Side-chain swaps in a minibinder against a MAGI-3 PDZ domain

A PDZ domain poses a mixed chemical problem: its groove offers backbone hydrogen bonds and a nonpolar pocket to a peptide tail, while the surface beside it places hydrophobic patches among charged side chains. The target here was a PDZ domain of rat membrane-associated guanylate kinase, WW and PDZ domain-containing protein 3 (MAGI-3), and the binder had 94 residues. All structures and changes in binding were predicted computationally, and none was confirmed by measurement.

Target sequence: DVFLRKQESGFGFRVLGGDGPDQSIYIGAIIPLGAAEKDGRLRAADELMCIDGIPVKGKSHKQVLDLMTTAARNGHVLLTVRR

Starting binder: SRDIRILRRALRRIERAVRRSRDGQREIYRILMRLYRQFRRAGYRRIALIFRVFARYVRNAPVSPREFLRRFRRLVRLLEEHFLFGPLDNLGLF

Co-folded model of the target and the binder:
């Protein structure tokens, strides 16, 4: 698990998810000087499994976006990733 | 694209400013704040705020120009990729 607090520019990572056969959702990039970079645990290509304890498997892109939007409103997020 | 050209021009100007010992830091700050305003007006609020974070970093921290430039180059590459591949697989920048 990776816990991040939001800074003014956000959590500092990009989320990608394709229409590929596995439908995975993953970290696409870590923003320099952002919260995720300062924390140091999150890496590009980490597969995103849970957002704030909620599994992303089976969720639509809109549902995943809604989870991240809620986390941004709360000012913090707990990410569960698989490498 | 126009956004990529703006980024590349800013990088070239920052590269030049890094070599100027006396006024380089102030020049870099002004360039970053202009990027902030340009991207904010274009509707890219989170991206704009990243430039403001960079501007505060260069103003408030005794960072080496080389370390700053390494981070800024990485940011530019990341943003170029974001603009090239954005809508297809992009869930968002957070």
């Amino acid at each position: 698990d990776v816990f991040l607090r939001k800074q003014e520019s956000g959590f500092g990572f990009r989320v990608l998810g394709g229409d590929g056969p596995d439908q995975s959702i993953y970290i696409g990039a870590i923003i320099p000087l952002g919260a995720a970079e300062k924390d140091g645990r999150l890496r590009a290509a980490d597969e995103l499994m849970c957002i704030d304890g909620i599994p992303v498997k089976g969720k639509s892109h809109k549902q995943v976006l809604d989870l991240m939007t809620t986390a941004a409103r709360n000012g913090h997020v707990l990410l569960t990733v698989r490498r | 694209s126009r956004d990529i050209r703006i980024l590349r021009r800013a990088l070239r100007r920052i590269e030049r400013a890094v070599r100027r010992s006396r006024d380089g830091q102030r020049e870099i700050y002004r360039i970053l704040m202009r990027l902030y305003r340009q991207f904010r007006r274009a509707g890219y609020r989170r991206i704009a705020l990243i430039f403001r974070v960079f501007a505060r970093y260069v103003r408030n921290a005794p960072v080496s120009p080389r370390e700053f430039l390494r981070r800024f180059r990485r940011l530019v590459r990341l943003l170029e990729e974001h603009f090239l591949f954005g809508p297809l697989d992009n869930l968002g920048l957070f």

In the starting model, the binder's tail, L91 to F94, paired as a strand with the target backbone from F11 to V15. Binder helices 3 and 4 covered the target's I31–L33 loop and formed salt bridges with its E8 and E37. Each mutant was compared with the parent, meaning the best design up to that point.

Mutant 1. The R56Y/H82D variant was predicted to be a far worse binder than the parent. In the parent, R56 on helix 3 formed a salt bridge with target E8, and H82 on helix 4 lay against target R14. The mutant could not be placed on the target with confidence. Tyrosine cannot replace the charge pairing, which may have mattered, but the two swaps were not separated. Both were dropped.

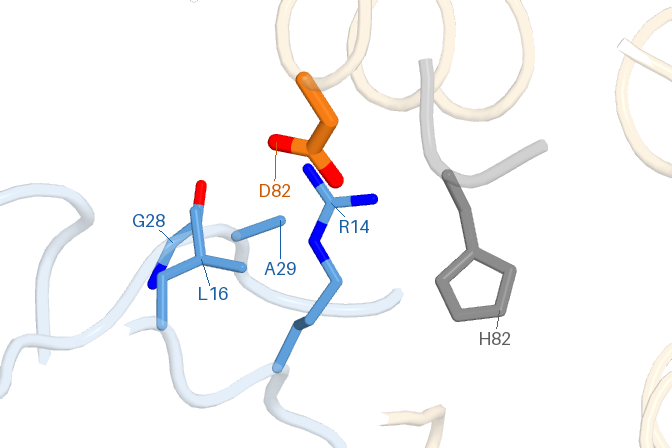
H82D near target R14, L16 and A29, with the mutant laid onto the parent's pose; the old side chain is gray, the new one orange and target residues blue. The close-ups each come from a single predicted structure, whose polar contacts are dashed; the text counts only contacts that most of the models share.

Mutant 2. With L49N and R71K swapped in, the design ended up a stronger binder in the prediction, and became the parent. On helix 3, L49 had rested against target E8 and S9; asparagine kept the E8 contact and hydrogen-bonded to its backbone. On helix 4, K71 preserved arginine's contact with target L33 and salt bridge to E37. An amide plausibly suited the polar loop better than leucine, although neither swap was tested alone.

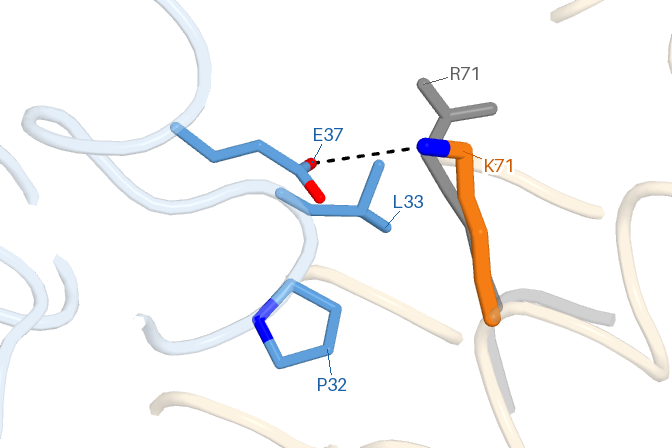
R71K with target P32, L33 and E37.

Mutant 3. For I50W with G92V, the predicted outcome was a loss of affinity. I50 on helix 3 had touched target I31; tryptophan also reached S9, G12 and G34 and hydrogen-bonded to the S9 backbone. In the tail, V92 kept its backbone pairing with target V15 and met L65. However, binder L75, D89 and N90 lost their holds on target P32, G17 and L16, suggesting that the added bulk shifted the fit. Neither swap was kept.

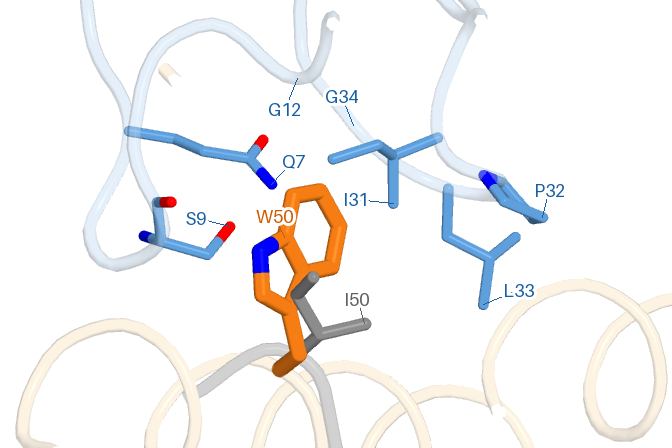
I50W with target S9, G12, I31 and G34.

Mutant 4. Against the target, the F54Y variant was modelled as a much poorer binder than the parent. F54 on helix 3 had sat against target P32 and L33; tyrosine did too, adding a hydrogen bond to the P32 backbone. Meanwhile, binder V53 lost target L33, L75 lost P32, and K71 lost its salt bridge to E37. Accommodating the hydroxyl may have disturbed these neighbors, and the swap was discarded.

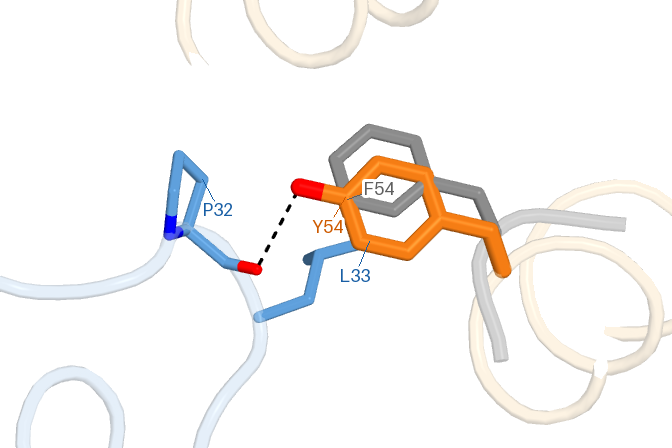
F54Y with target P32 and L33.

Mutant 5. Swapping in D89N left predicted binding about level with the parent, which was retained. This loop residue, just before the binder's strand, hydrogen-bonded to target G17 through its backbone. Asparagine kept that bond and added some packing against G17, so the negative charge appeared dispensable.

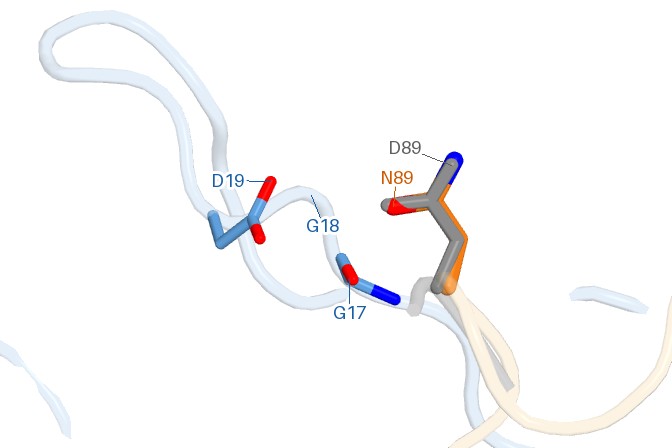
D89N with target G17, G18 and D19.

Mutant 6. L78I with F85E gave a predicted gain of affinity, and both were carried forward. On helix 4, L78 had contacted target A29 and I31 and made a backbone hydrogen bond to R14; isoleucine kept the first two and packed against R14 instead. Loop residue 85 gave up phenylalanine's contact with target L16, and the glutamate only grazed R14. Binder H82 also settled against R14, while F94 lost contact with target F13. An acid near the arginine may have helped, but the credit could not be divided.

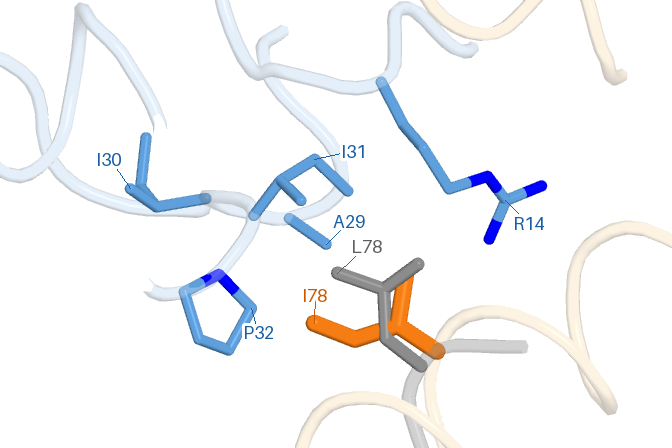
L78I with target R14, A29 and I31.

Mutant 7. The F54Y/H82F variant was expected to bind the target less well than the parent, and was set aside. F82 lay against target R14 as histidine had. Y54 again bonded to the target P32 backbone, and binder V53 and L75 again lost L33 and P32; binder L91 also lost target G17. The recurrence pointed toward tyrosine, leaving the effect of H82F unresolved.

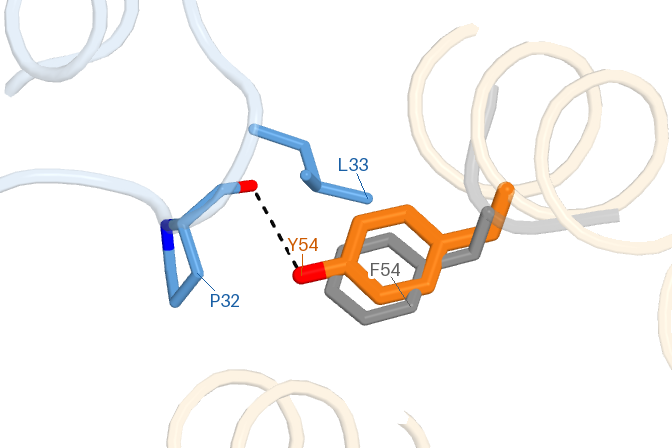
F54Y with target P32 and L33.

Mutant 8. With L75E swapped in, the design became a far weaker binder in the prediction. L75 on helix 4 had rested on the nonpolar ring of target P32, and the mutant yielded no reliable bound structure. A carboxylate there would probably shed water without finding a partner, and might also unsettle the binder's own helix packing. Leucine stayed.

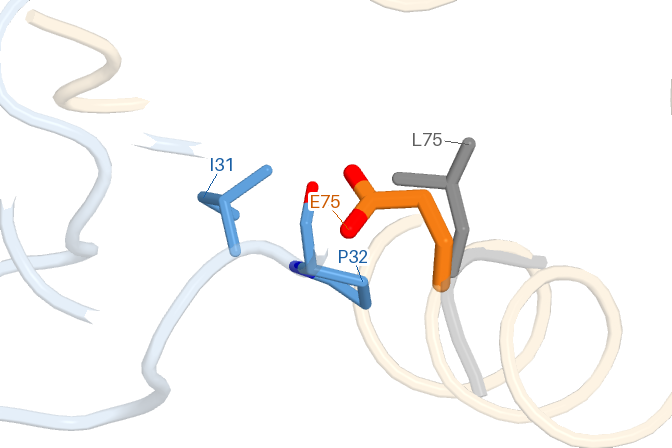
L75E near target I31 and P32, with the mutant laid onto the parent's pose.

Mutant 9. For L88M with D89E, the predicted outcome was essentially no change in affinity, and neither was adopted. Methionine, like leucine, only brushed target G17, G18, D19 and H61, while E89 kept the backbone bond to G17. This binder loop seemed to ask little of its side chains.

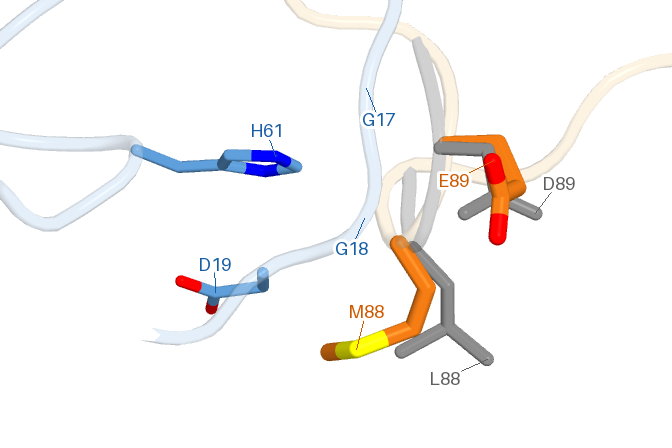
L88M and D89E with target G17, G18, D19 and H61.

Mutant 10. The I50E/L91M variant was computed to be a worse binder than the parent, and was not kept. I50 had touched target S9 and I31, whereas glutamate reached only S9. In the tail, M91 retained target V15, L16, H61 and V64 but lost G17 and I25. New backbone hydrogen bonds appeared elsewhere, while binder I78 and H82 left target R14 and L93 left I31. Replacing the nonpolar cover on I31 with a charge was a plausible cause, though it was not isolated.

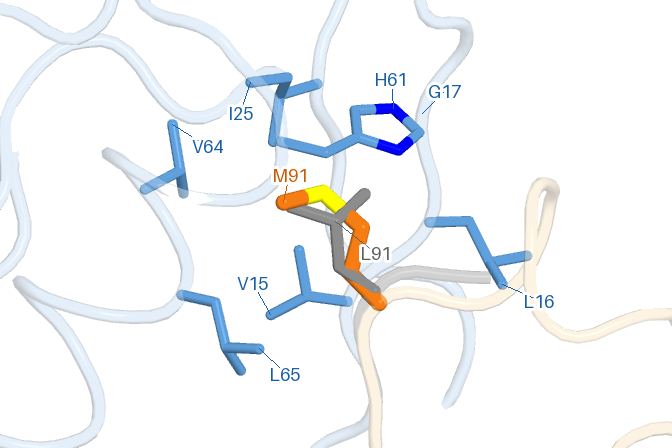
L91M with target V15, L16, G17, I25, H61 and V64.

Mutant 11. With D3N swapped in, the design was predicted to bind much like the parent. Neither side chain at this helix 1 position made a lasting contact with the target, which probably explained the indifference. The parent stood.

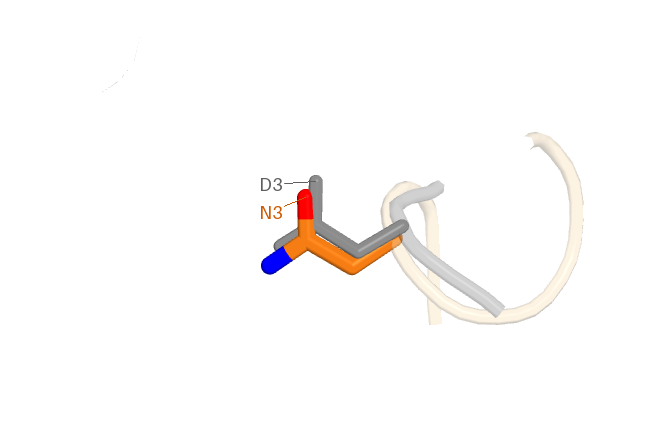
D3N, with no target residue close enough to be drawn.

Mutant 12. Y57M with E81W gave a large predicted loss of affinity, and both were dropped. On helix 3, methionine contacted target L33 as tyrosine had; on helix 4, tryptophan barely reached target R14, like the glutamate before it. Binder N49 and L88 even gained contacts with target S9 and H61. The contacts therefore did not explain the loss.

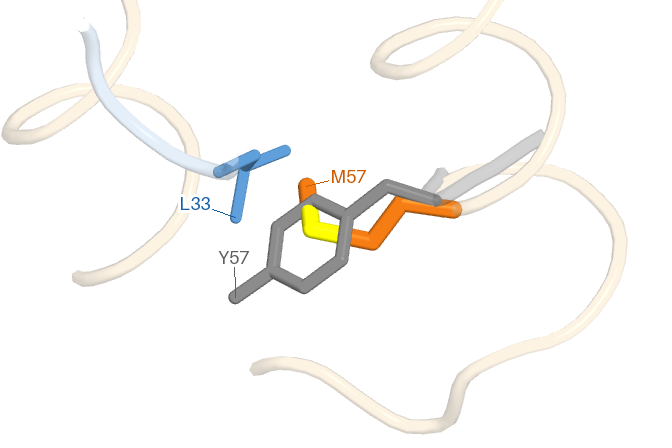
Y57M with target L33.

Mutant 13. The D89E variant was modelled as about as good a binder as the parent, which remained in place. The backbone bond to target G17 survived the longer side chain. Together with D89N, this suggested that the position contributed mainly through its main chain.

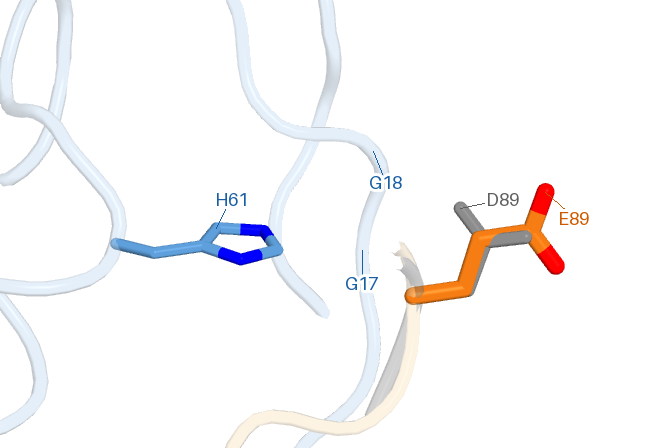
D89E with target G17, G18 and H61.

Mutant 14. Swapping in F54W left predicted binding about unchanged, so phenylalanine was retained. Tryptophan covered target P32 and L33 and, like tyrosine, hydrogen-bonded to the P32 backbone. Binder V53 and K71 lost target L33 and I78 lost I31, but L75 held on to P32. Neither size nor the new bond alone could thus explain tyrosine's penalty; the lost L75 contact, common to both tyrosine mutants, was a better candidate.

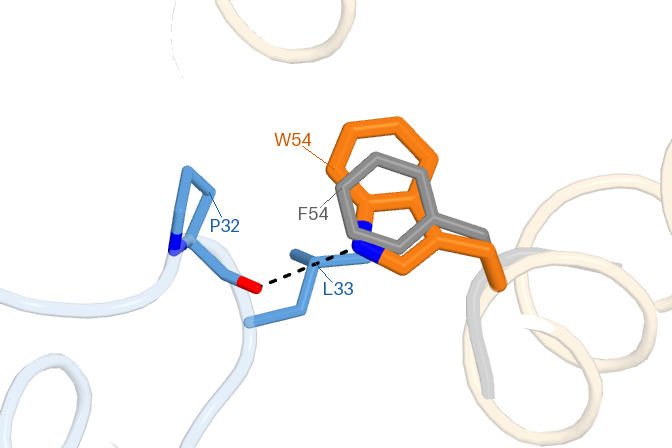
F54W with target P32 and L33.

Mutant 15. For E81M with L91G, the predicted outcome was little change in affinity, and neither was carried forward. Residue 81 remained at the fringe of target R14. L91 had paired with the target V15 backbone and filled the groove among V15, L16, G17, I25, H61 and V64. Glycine gave up all of this, only grazing R14, and binder D89 and N90 lost their contacts too. The contacts did not account for so mild a result, though it hinted that the rest of the interface could hold without L91.

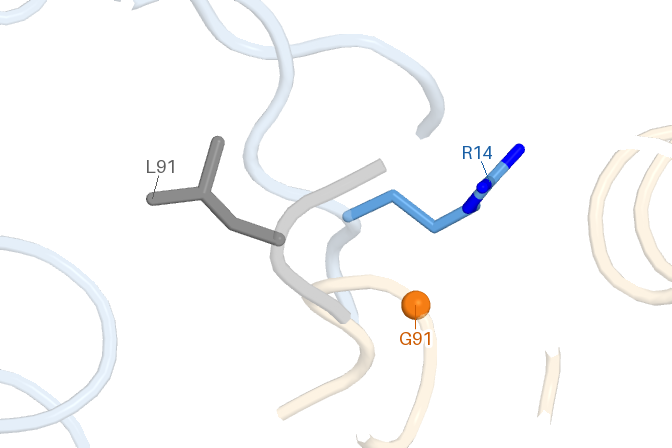
L91G near target R14, with the parent laid onto the mutant's pose.

Mutant 16. Against the target, the R46L variant was predicted to be a better binder than the parent, and was kept. R46 on helix 3 had hydrogen-bonded to the target S9 backbone in the starting model, but had no stable contact in the parent. Leucine packed against S9. A shorter, nonpolar side chain presumably settled on this loop more readily than a flexible, charged one.

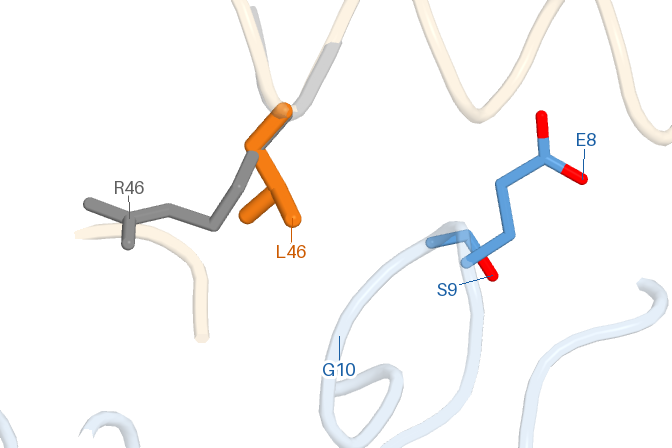
R46L with target E8, S9 and G10.

The best design overall carried R46L, L49N, R71K, L78I and F85E, and was predicted to bind far better than the starting one, with a confidently modelled interface.

Final binder: SRDIRILRRALRRIERAVRRSRDGQREIYRILMRLYRQFRRAGYRLIANIFRVFARYVRNAPVSPREFLRKFRRLVRILEEHFLEGPLDNLGLF

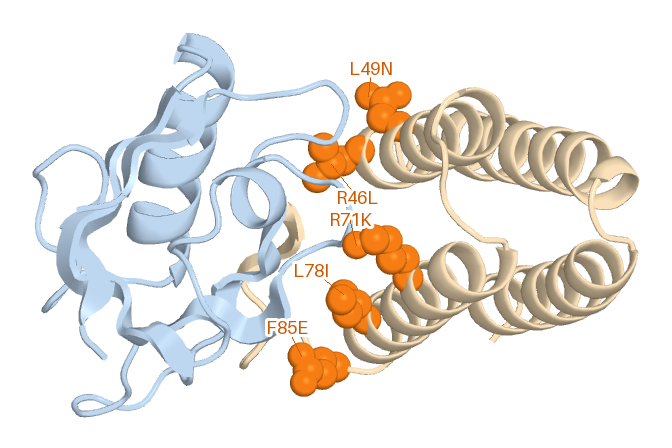
The whole final complex, with the target pale blue, the binder pale orange and side chains that differ from the start as orange spheres.

The predictions favored a binder that combined a tail in the groove with helices covering the adjacent loops. In the final model, the tail paired with the target backbone, and the terminal F94 sat among target F13, V15, L65 and M68, although it was never varied. Around target I31, P32 and L33, the favored binder side chains were nonpolar or aromatic: I50, V53, F54, Y57, L75 and I78, with tryptophan tolerated at 54. The target's E8–S9 loop suited leucine at binder position 46 and, as part of a paired swap, asparagine at 49.

Complementary charges lined the rim. Binder R52 and R56 paired with target E8, K71 and R74 with target E37, and E81 and E85 with target R14, these last bridges being clear only in the final model. Binder positions 3, 88 and 89 accepted conservative swaps, and L91 appeared less essential than its contacts implied.

The predictions argued most directly against glutamate at binder position 75 and tyrosine at 54. They also disfavored R56Y/H82D, I50W/G92V, I50E/L91M and Y57M/E81W, but only as pairs. An added hydrogen bond did not by itself improve predicted binding, and the favored designs kept the nonpolar packing around target P32 intact.